# Side-chain replacements in a minibinder for a MoaF-like protein

The target was a MoaF-like domain-containing protein from Alphaproteobacteria.

Target sequence: MDHNDIIGVRYGFVYSDETYLIEVLTDTAVRWTRTEGKDAGQSDTEQYVFSSLTEDMFMLTWIEADGLGLSNVFQLSDGTLTTHANVGRDVFVNPGKLNLM

Starting binder sequence: MRIYHFFASLFANVSGSKELSSEEQNDILAKILRRLEEMRDSGKYSEEELEKIEELMEKVMERMRELAAQ

The two are predicted to dock like this:
Amino acid sequence: MDHNDIIGVRYGFVYSDETYLIEVLTDTAVRWTRTEGKDAGQSDTEQYVFSSLTEDMFMLTWIEADGLGLSNVFQLSDGTLTTHANVGRDVFVNPGKLNLM
Amino acid sequence: MRIYHFFASLFANVSGSKELSSEEQNDILAKILRRLEEMRDSGKYSEEELEKIEELMEKVMERMRELAAQ
């Protein structure tokens, strides 16, 4: 994946009972917006790191103000999202789906 | 509240999983519960936010009790 190909792109993140809009604003800034359910409309901007994995896979990693660390693997060929999360020393995996907005 | 919403989603995924054993579900749920307890006790959340956190804690505990009964 070329980093420039995702700048200005919007992705829907769909998990069990949760959806977010993810907007890649620049080569270092990403904005998330909660789009459904409790606290819909909540949003913030984060500083992310990009890693190319394959021609159709990449990873975006950021840490949010409350300490939630996220590494999100995007697989564009089948619309698969895999989120690894850190809360302190605990690590979790939450699989999801991508909707291109 | 981003951590809260992450755990609410993860709880929904784990509770509905057909791929995780009861032991694996319980291990994840125990970690979620411990972190929610820390959030409750942190002093960082409003009364309204604490209500949401405590509601999720009750759901997690109920699921763990169901798993223990299996």

All structures were computed, so every effect on binding described here is a prediction rather than a measurement.

## The N-terminus, helix 1 and flanking charged residues

The first mutant was N13L/R34S/E55D. Binder N13, on helix 1, lay against target P95, binder R34, on helix 2, formed a salt bridge with target D90, and binder E55, on helix 3, grazed target K38. When these replacements were introduced, predicted binding held about steady, and the starting design remained the parent sequence. L13 touched target S16 and P95, while S34 and D55 made no lasting target contact. The salt bridge appeared dispensable, at least in this combination.

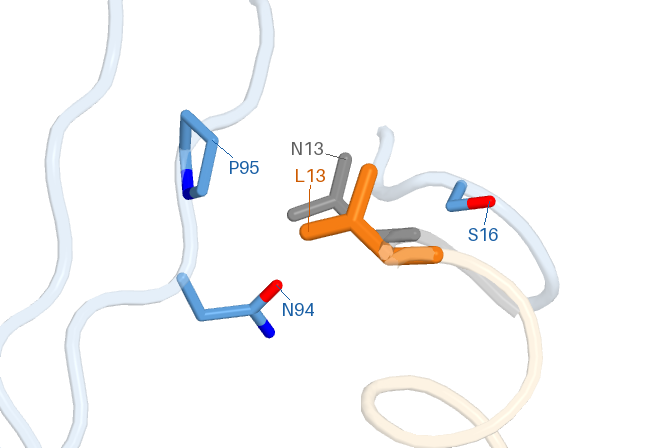
N13L beside target S16, N94 and P95, with the old side chain in gray, the new one in orange and target residues in blue. Throughout, dashed lines are the polar contacts of just the one model drawn; the text counts only contacts that most of the models share.

R2V/I3A/F7H altered the N-terminal loop and helix 1. Binder R2 had rested against target Y20, W32 and L68 and paired with E64, while I3 had touched target D66, L68 and V87, and F7 target V87 and F92. The predicted direction of binding was sharply downward. The mutant could not be placed reliably on the target, so its contacts were unknown. Loss of nonpolar surface and a charge pair was a plausible cause, although no single replacement could be blamed.

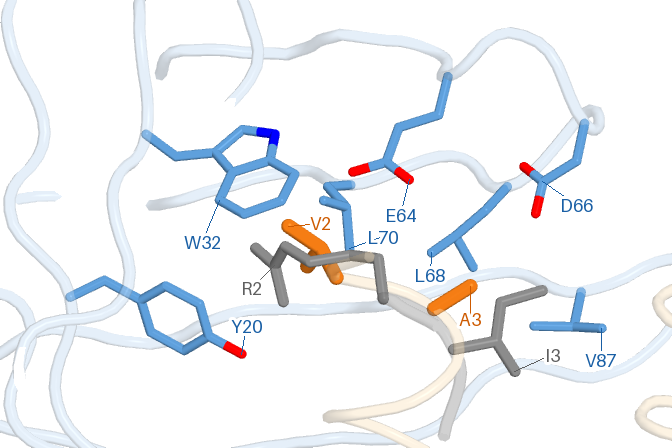
R2V and I3A with target Y20, W32, E64, D66, L68 and V87.

S9D replaced a binder serine that touched target E18 and hydrogen-bonded to N94 and the S16 backbone. Set against the parent sequence, the mutant was essentially indistinguishable in computed binding and was not retained. D9 kept the bond to target N94 and bonded to the backbone of S16, D17 and E18. The cost of placing a carboxylate beside an acidic loop may have offset the added hydrogen bonds.

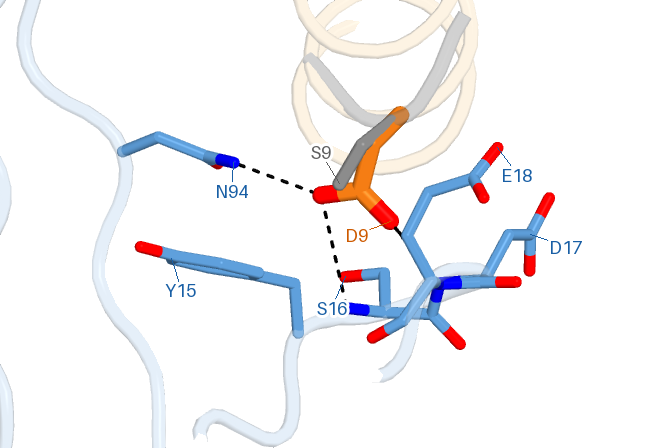
S9D with target Y15, S16, D17, E18 and N94.

M1N/S9H/L10Q changed the same serine along with binder M1, which brushed target D66, and L10, which lay against target F92 and N94. The mutant's predicted affinity decreased. N1 made only marginal contacts, H9 hydrogen-bonded to target D17 and N94, and Q10 kept F92 but lost N94. Binder R2 and H5 also lost hydrogen bonds. A polar amide may have suited the target F92 ring less well than leucine, but that change was not isolated.

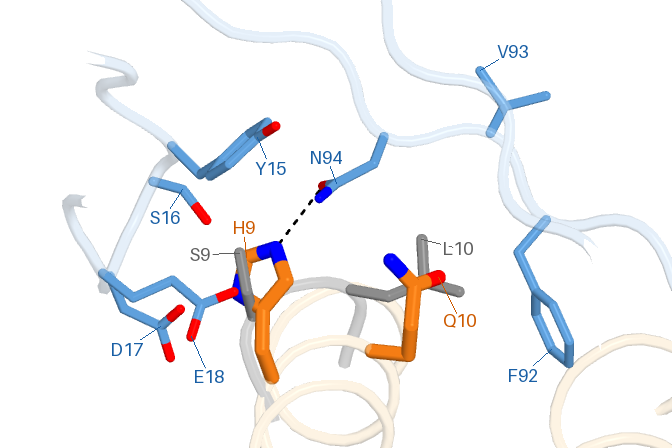
S9H and L10Q with target D17, E18, F92 and N94.

E55L removed the charge from a binder residue in only glancing contact with target K38. In silico, affinity was on par with that of the parent sequence, which was kept. L55 found no stable partner on the target, suggesting that this position contributed little.

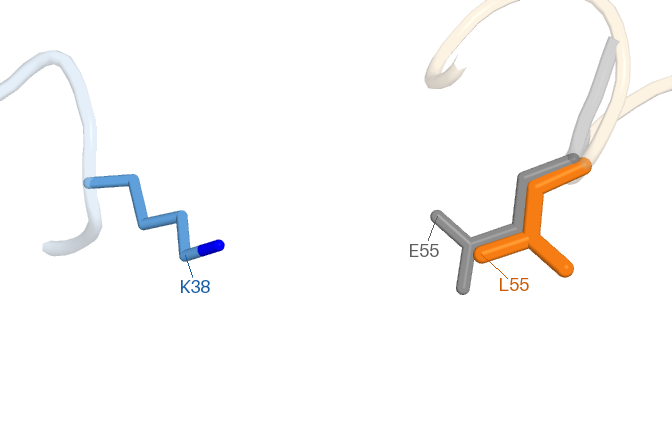
E55L near target K38.

R35A shortened a binder arginine on helix 2 that leaned on target V87, hydrogen-bonded to its backbone and formed a salt bridge with D90. On this prediction, the replacement would make binding weaker. A35 only skimmed target D90 and F92, and binder E38 now sat close to the like-charged D90. The site probably needed a side chain with enough reach and a hydrogen-bond donor.

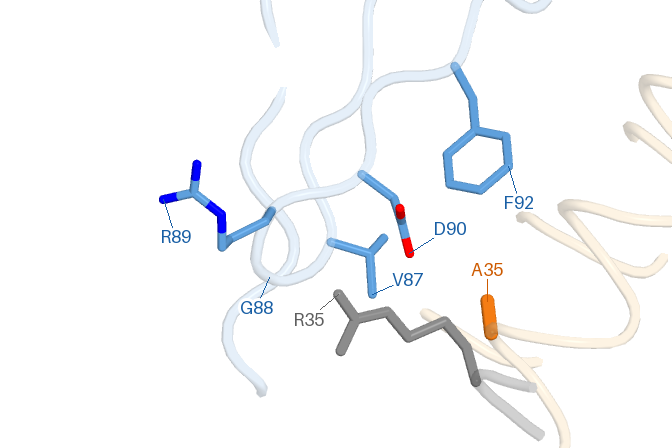
R35A with target V87, D90 and F92.

R2I/L10Q/A12Q replaced the binder arginine that paired with target E64, the leucine beside target F92 and N94, and an alanine touching target D17. With these replacements introduced, modelled binding was far looser. I2 still touched target W32 and E64 but lost the salt bridge and the Y20 and L68 contacts, while Q10 and Q12 scarcely reached the target. The losses at binder positions 2 and 10 were likely contributors, although their shares could not be separated.

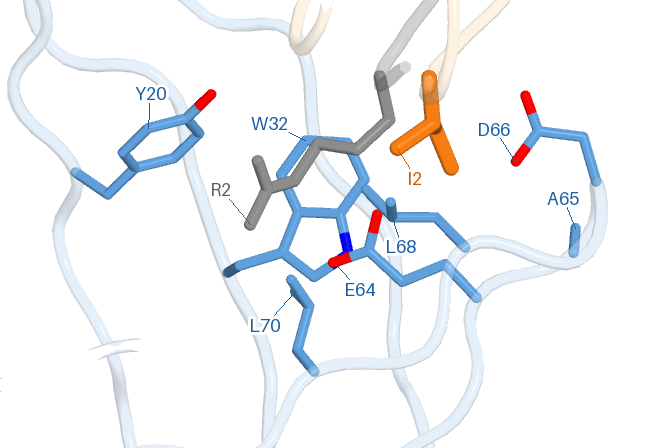
R2I with target Y20, W32, E64, D66 and L68.

## The aromatic face of helix 1

In M1Y/F6Y, binder M1 had only brushed target D66, whereas F6 had nestled among target L68, A85, F92 and N94. Predicted binding moved steeply downward. Y1 made a backbone hydrogen bond to target D66, and Y6 kept the old neighbors, added L70 and bonded to the backbone of T83 and N94. These contacts did not explain the decline. Burying a hydroxyl in a largely nonpolar site may have cost more than its hydrogen bonds returned.

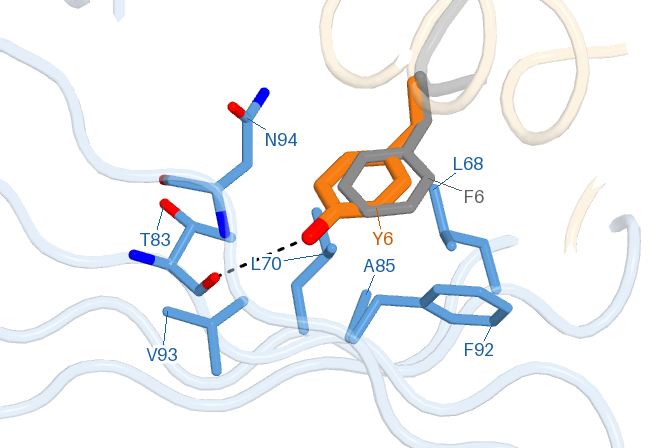
F6Y with target L68, L70, T83, A85, F92 and N94.

F6Y/F7Y added hydroxyls to that binder ring and to its neighbor, which covered target V87 and F92. Compared with the parent sequence, computed binding was far inferior. No dependable arrangement of the complex emerged. Both mutants containing F6Y had now fared very poorly, suggesting a preference for phenylalanine, although F6Y was never tested alone.

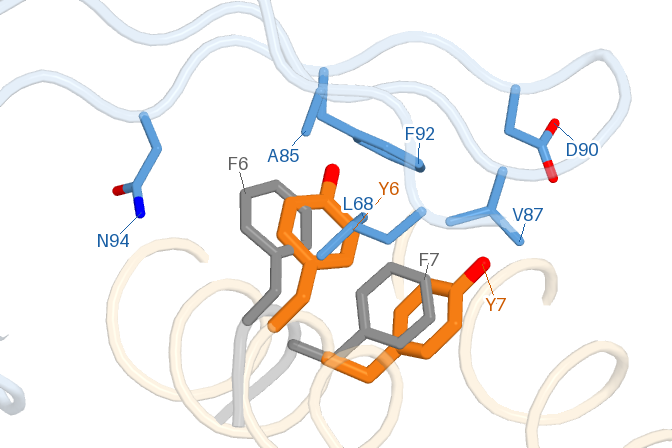
F6Y and F7Y with target L68, A85, V87, F92 and N94.

## Helices 2 and 3 and the rim of the site

N13Y/I32M/R35Q changed the binder asparagine beside target P95, an isoleucine at the edge of target F92, and the arginine that engaged target V87 and D90. Predicted affinity increased, and this mutant became the parent sequence. Y13 stayed against target P95, and M32 remained marginal to F92. Q35 preserved the bond to the target V87 backbone and hydrogen-bonded to D90, while binder K31 gained contact with D90 and a bond to the V91 backbone. Glutamine thus appeared able to supply polar contacts that alanine could not, though the gain belonged to the three replacements together.

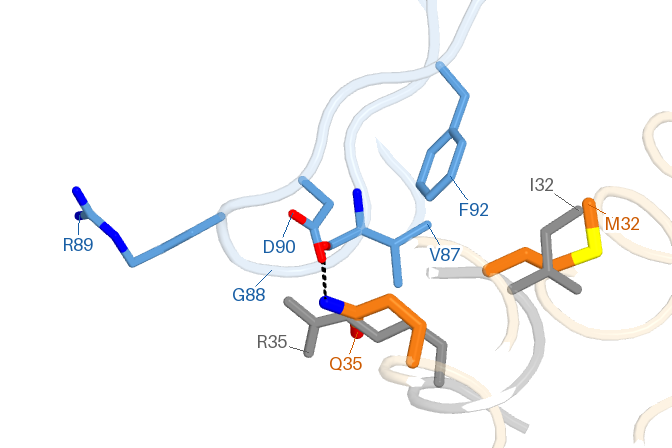
R35Q and I32M with target V87, D90 and F92.

M61R placed a charge at a binder helix 3 position with no persistent target contact. In silico, affinity roughly matched that of the parent sequence, and the replacement was not adopted. R61 likewise did not engage the target, which probably explained the lack of effect.

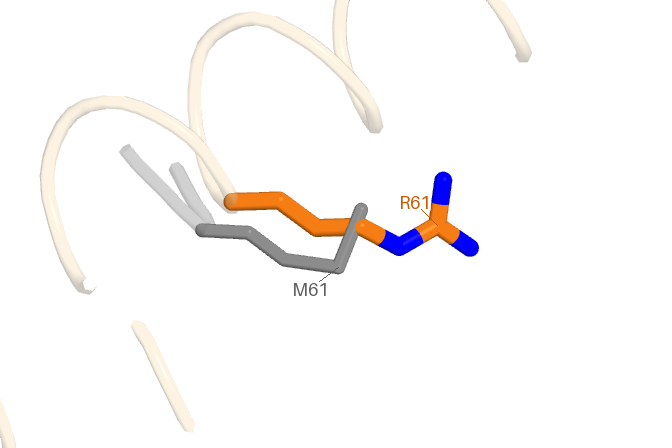
M61R, with no target residue near enough to be drawn.

K52R exchanged a binder lysine on helix 3 that formed a salt bridge with target D39. The prediction was that this would make binding stronger, and it was carried into the parent sequence. R52 kept the bridge and also lay against target K38 despite their like charges, while binder H5 lost its K38 contact. The longer reach and broader charged group of arginine may have suited the aspartate better.

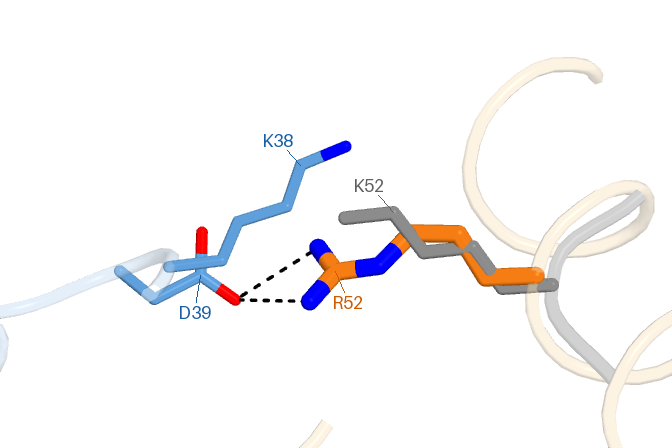
K52R with target K38 and D39.

## Helices 1 and 2 and the N-terminal loop

In S9L/A12L/Q35P, binder S9 had hydrogen-bonded to target E18 and N94, A12 had touched target D17, and Q35 had bonded to target V87 and D90. Introducing the three replacements gave looser predicted binding. L9 met target Y15, E18 and Y20 without hydrogen bonds, and L12 and P35 made only faint contacts. Lost polar bonds and the tendency of proline to disrupt a helix could each have contributed.

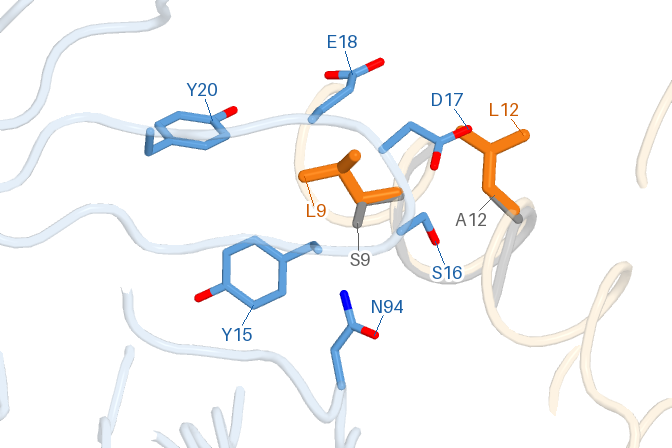
S9L and A12L with target Y15, S16, D17, E18, Y20 and N94.

Y4L/S15A altered two binder residues on helix 1, neither in steady contact with the target. The computed direction of binding was upward, and both replacements entered the parent sequence. L4 and A15 did not engage the target either, but the N-terminus rearranged. Binder M1 gained target Y15 and Y20 and a backbone hydrogen bond to E64, while binder R2 left Y20. The effect was presumably indirect, perhaps through this shift or because leucine and alanine favor helices.

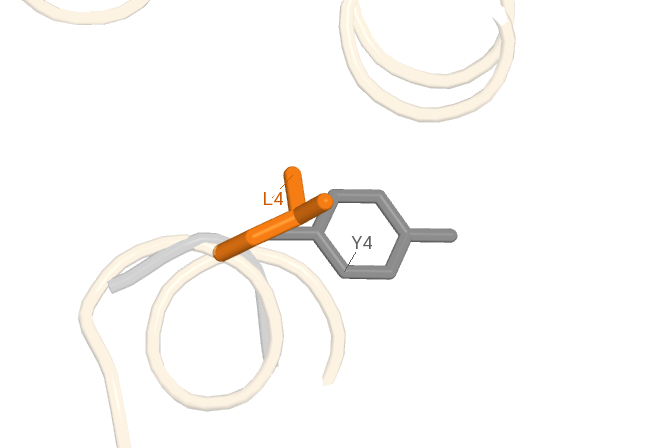
Y4L, with no target residue close enough to appear.

A12P replaced the binder alanine resting on target D17. Set against the parent sequence, modelled binding was about the same, so alanine was kept. P12 touched target S16 and D17, and binder E48 gained a salt bridge with target K38. Any benefit may have been balanced by the strain of a proline within the helix.

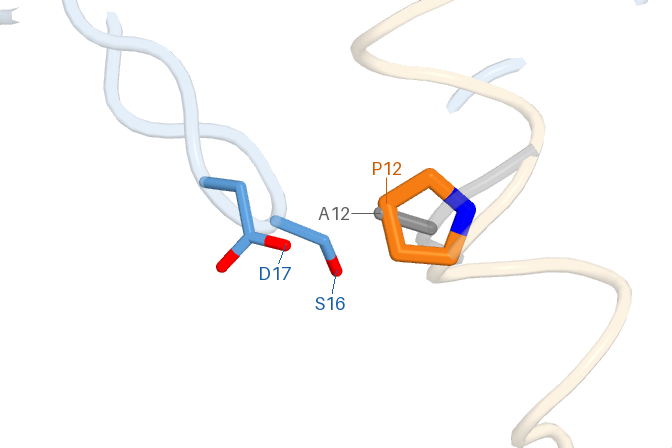
A12P with target S16 and D17.

In M1Q/Y13F/R34Y, binder M1 had been seated among target Y15, Y20, L68 and L70, Y13 had touched target P95, and binder R34 had paired with target D90. The mutant's predicted affinity decreased. Q1 merely grazed target D66, F13 kept P95, and Y34 hardly reached D90. Binder R2 returned to target Y20 but lost salt bridges with D44 and E46. Because an earlier mutant had tolerated loss of the position 34 salt bridge, removal of the methionine from its hydrophobic site was the more likely cause, though unproven.

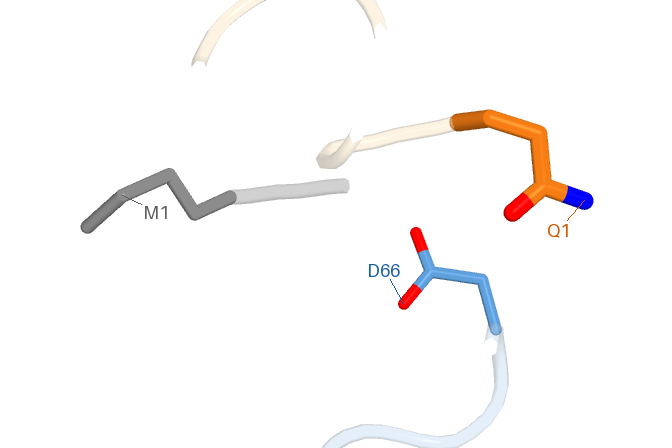
M1Q near target D66, with the old binder superimposed on the new pose.

M32I restored the original binder residue where methionine made only slight contact with target F92. In silico, affinity declined relative to the parent sequence, and M32 was retained. I32 pressed more closely on target F92, yet binder M1 lost target Y15 and Y20 and its backbone bond to E64. The β-branched isoleucine may have altered how the binder's helices sat together, unsettling the N-terminus. This single replacement supported a contribution from M32, at least in this background.

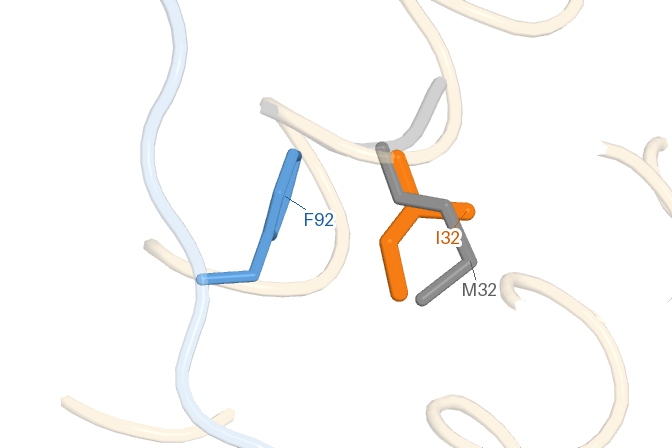
M32I beside target F92.

## The interface as a whole

The best design carried Y4L/N13Y/S15A/I32M/R35Q/K52R. Its interface was modelled with confidence, and its predicted binding was far better than that of the starting design.

Final binder sequence: MRILHFFASLFAYVAGSKELSSEEQNDILAKMLRQLEEMRDSGKYSEEELERIEELMEKVMERMRELAAQ

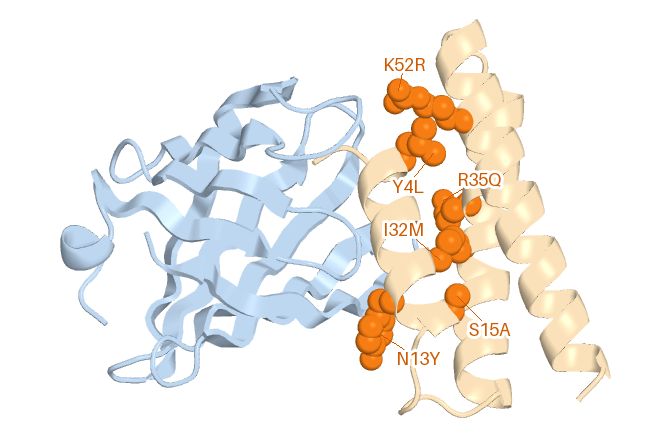
The final complex, with the target in pale blue, the binder in pale orange and side chains that differ from the start as orange spheres.

The predictions favored a nonpolar helix face, binder I3, F6, F7 and L10, over the target strand surface formed by L68, A85, V87 and F92. At the N-terminus, they favored a hydrophobic M1 among target Y15, Y20, L68 and L70, and a positively charged R2 beside target W32, D44, E46 and E64. Polar contacts bordered this core, with binder H5 bonding to target R34 and D39 and a small polar residue at position 9 bonding to target N94. Position 35 appeared to need a long hydrogen-bond donor such as glutamine for target V87 and D90, and position 52 preferred arginine to lysine opposite target D39. Residues with little or no target contact also mattered, namely binder M32 and the L4/A15 pair.

The predictions argued against alanine at binder position 35 and isoleucine at 32. On the evidence of combined replacements only, they also disfavored polar groups on the rings at 6 and 7, aliphatic residues at 2, glutamine at 1 or 10, and proline at 35. Additional hydrogen bonds or closer local contact did not reliably improve predicted binding.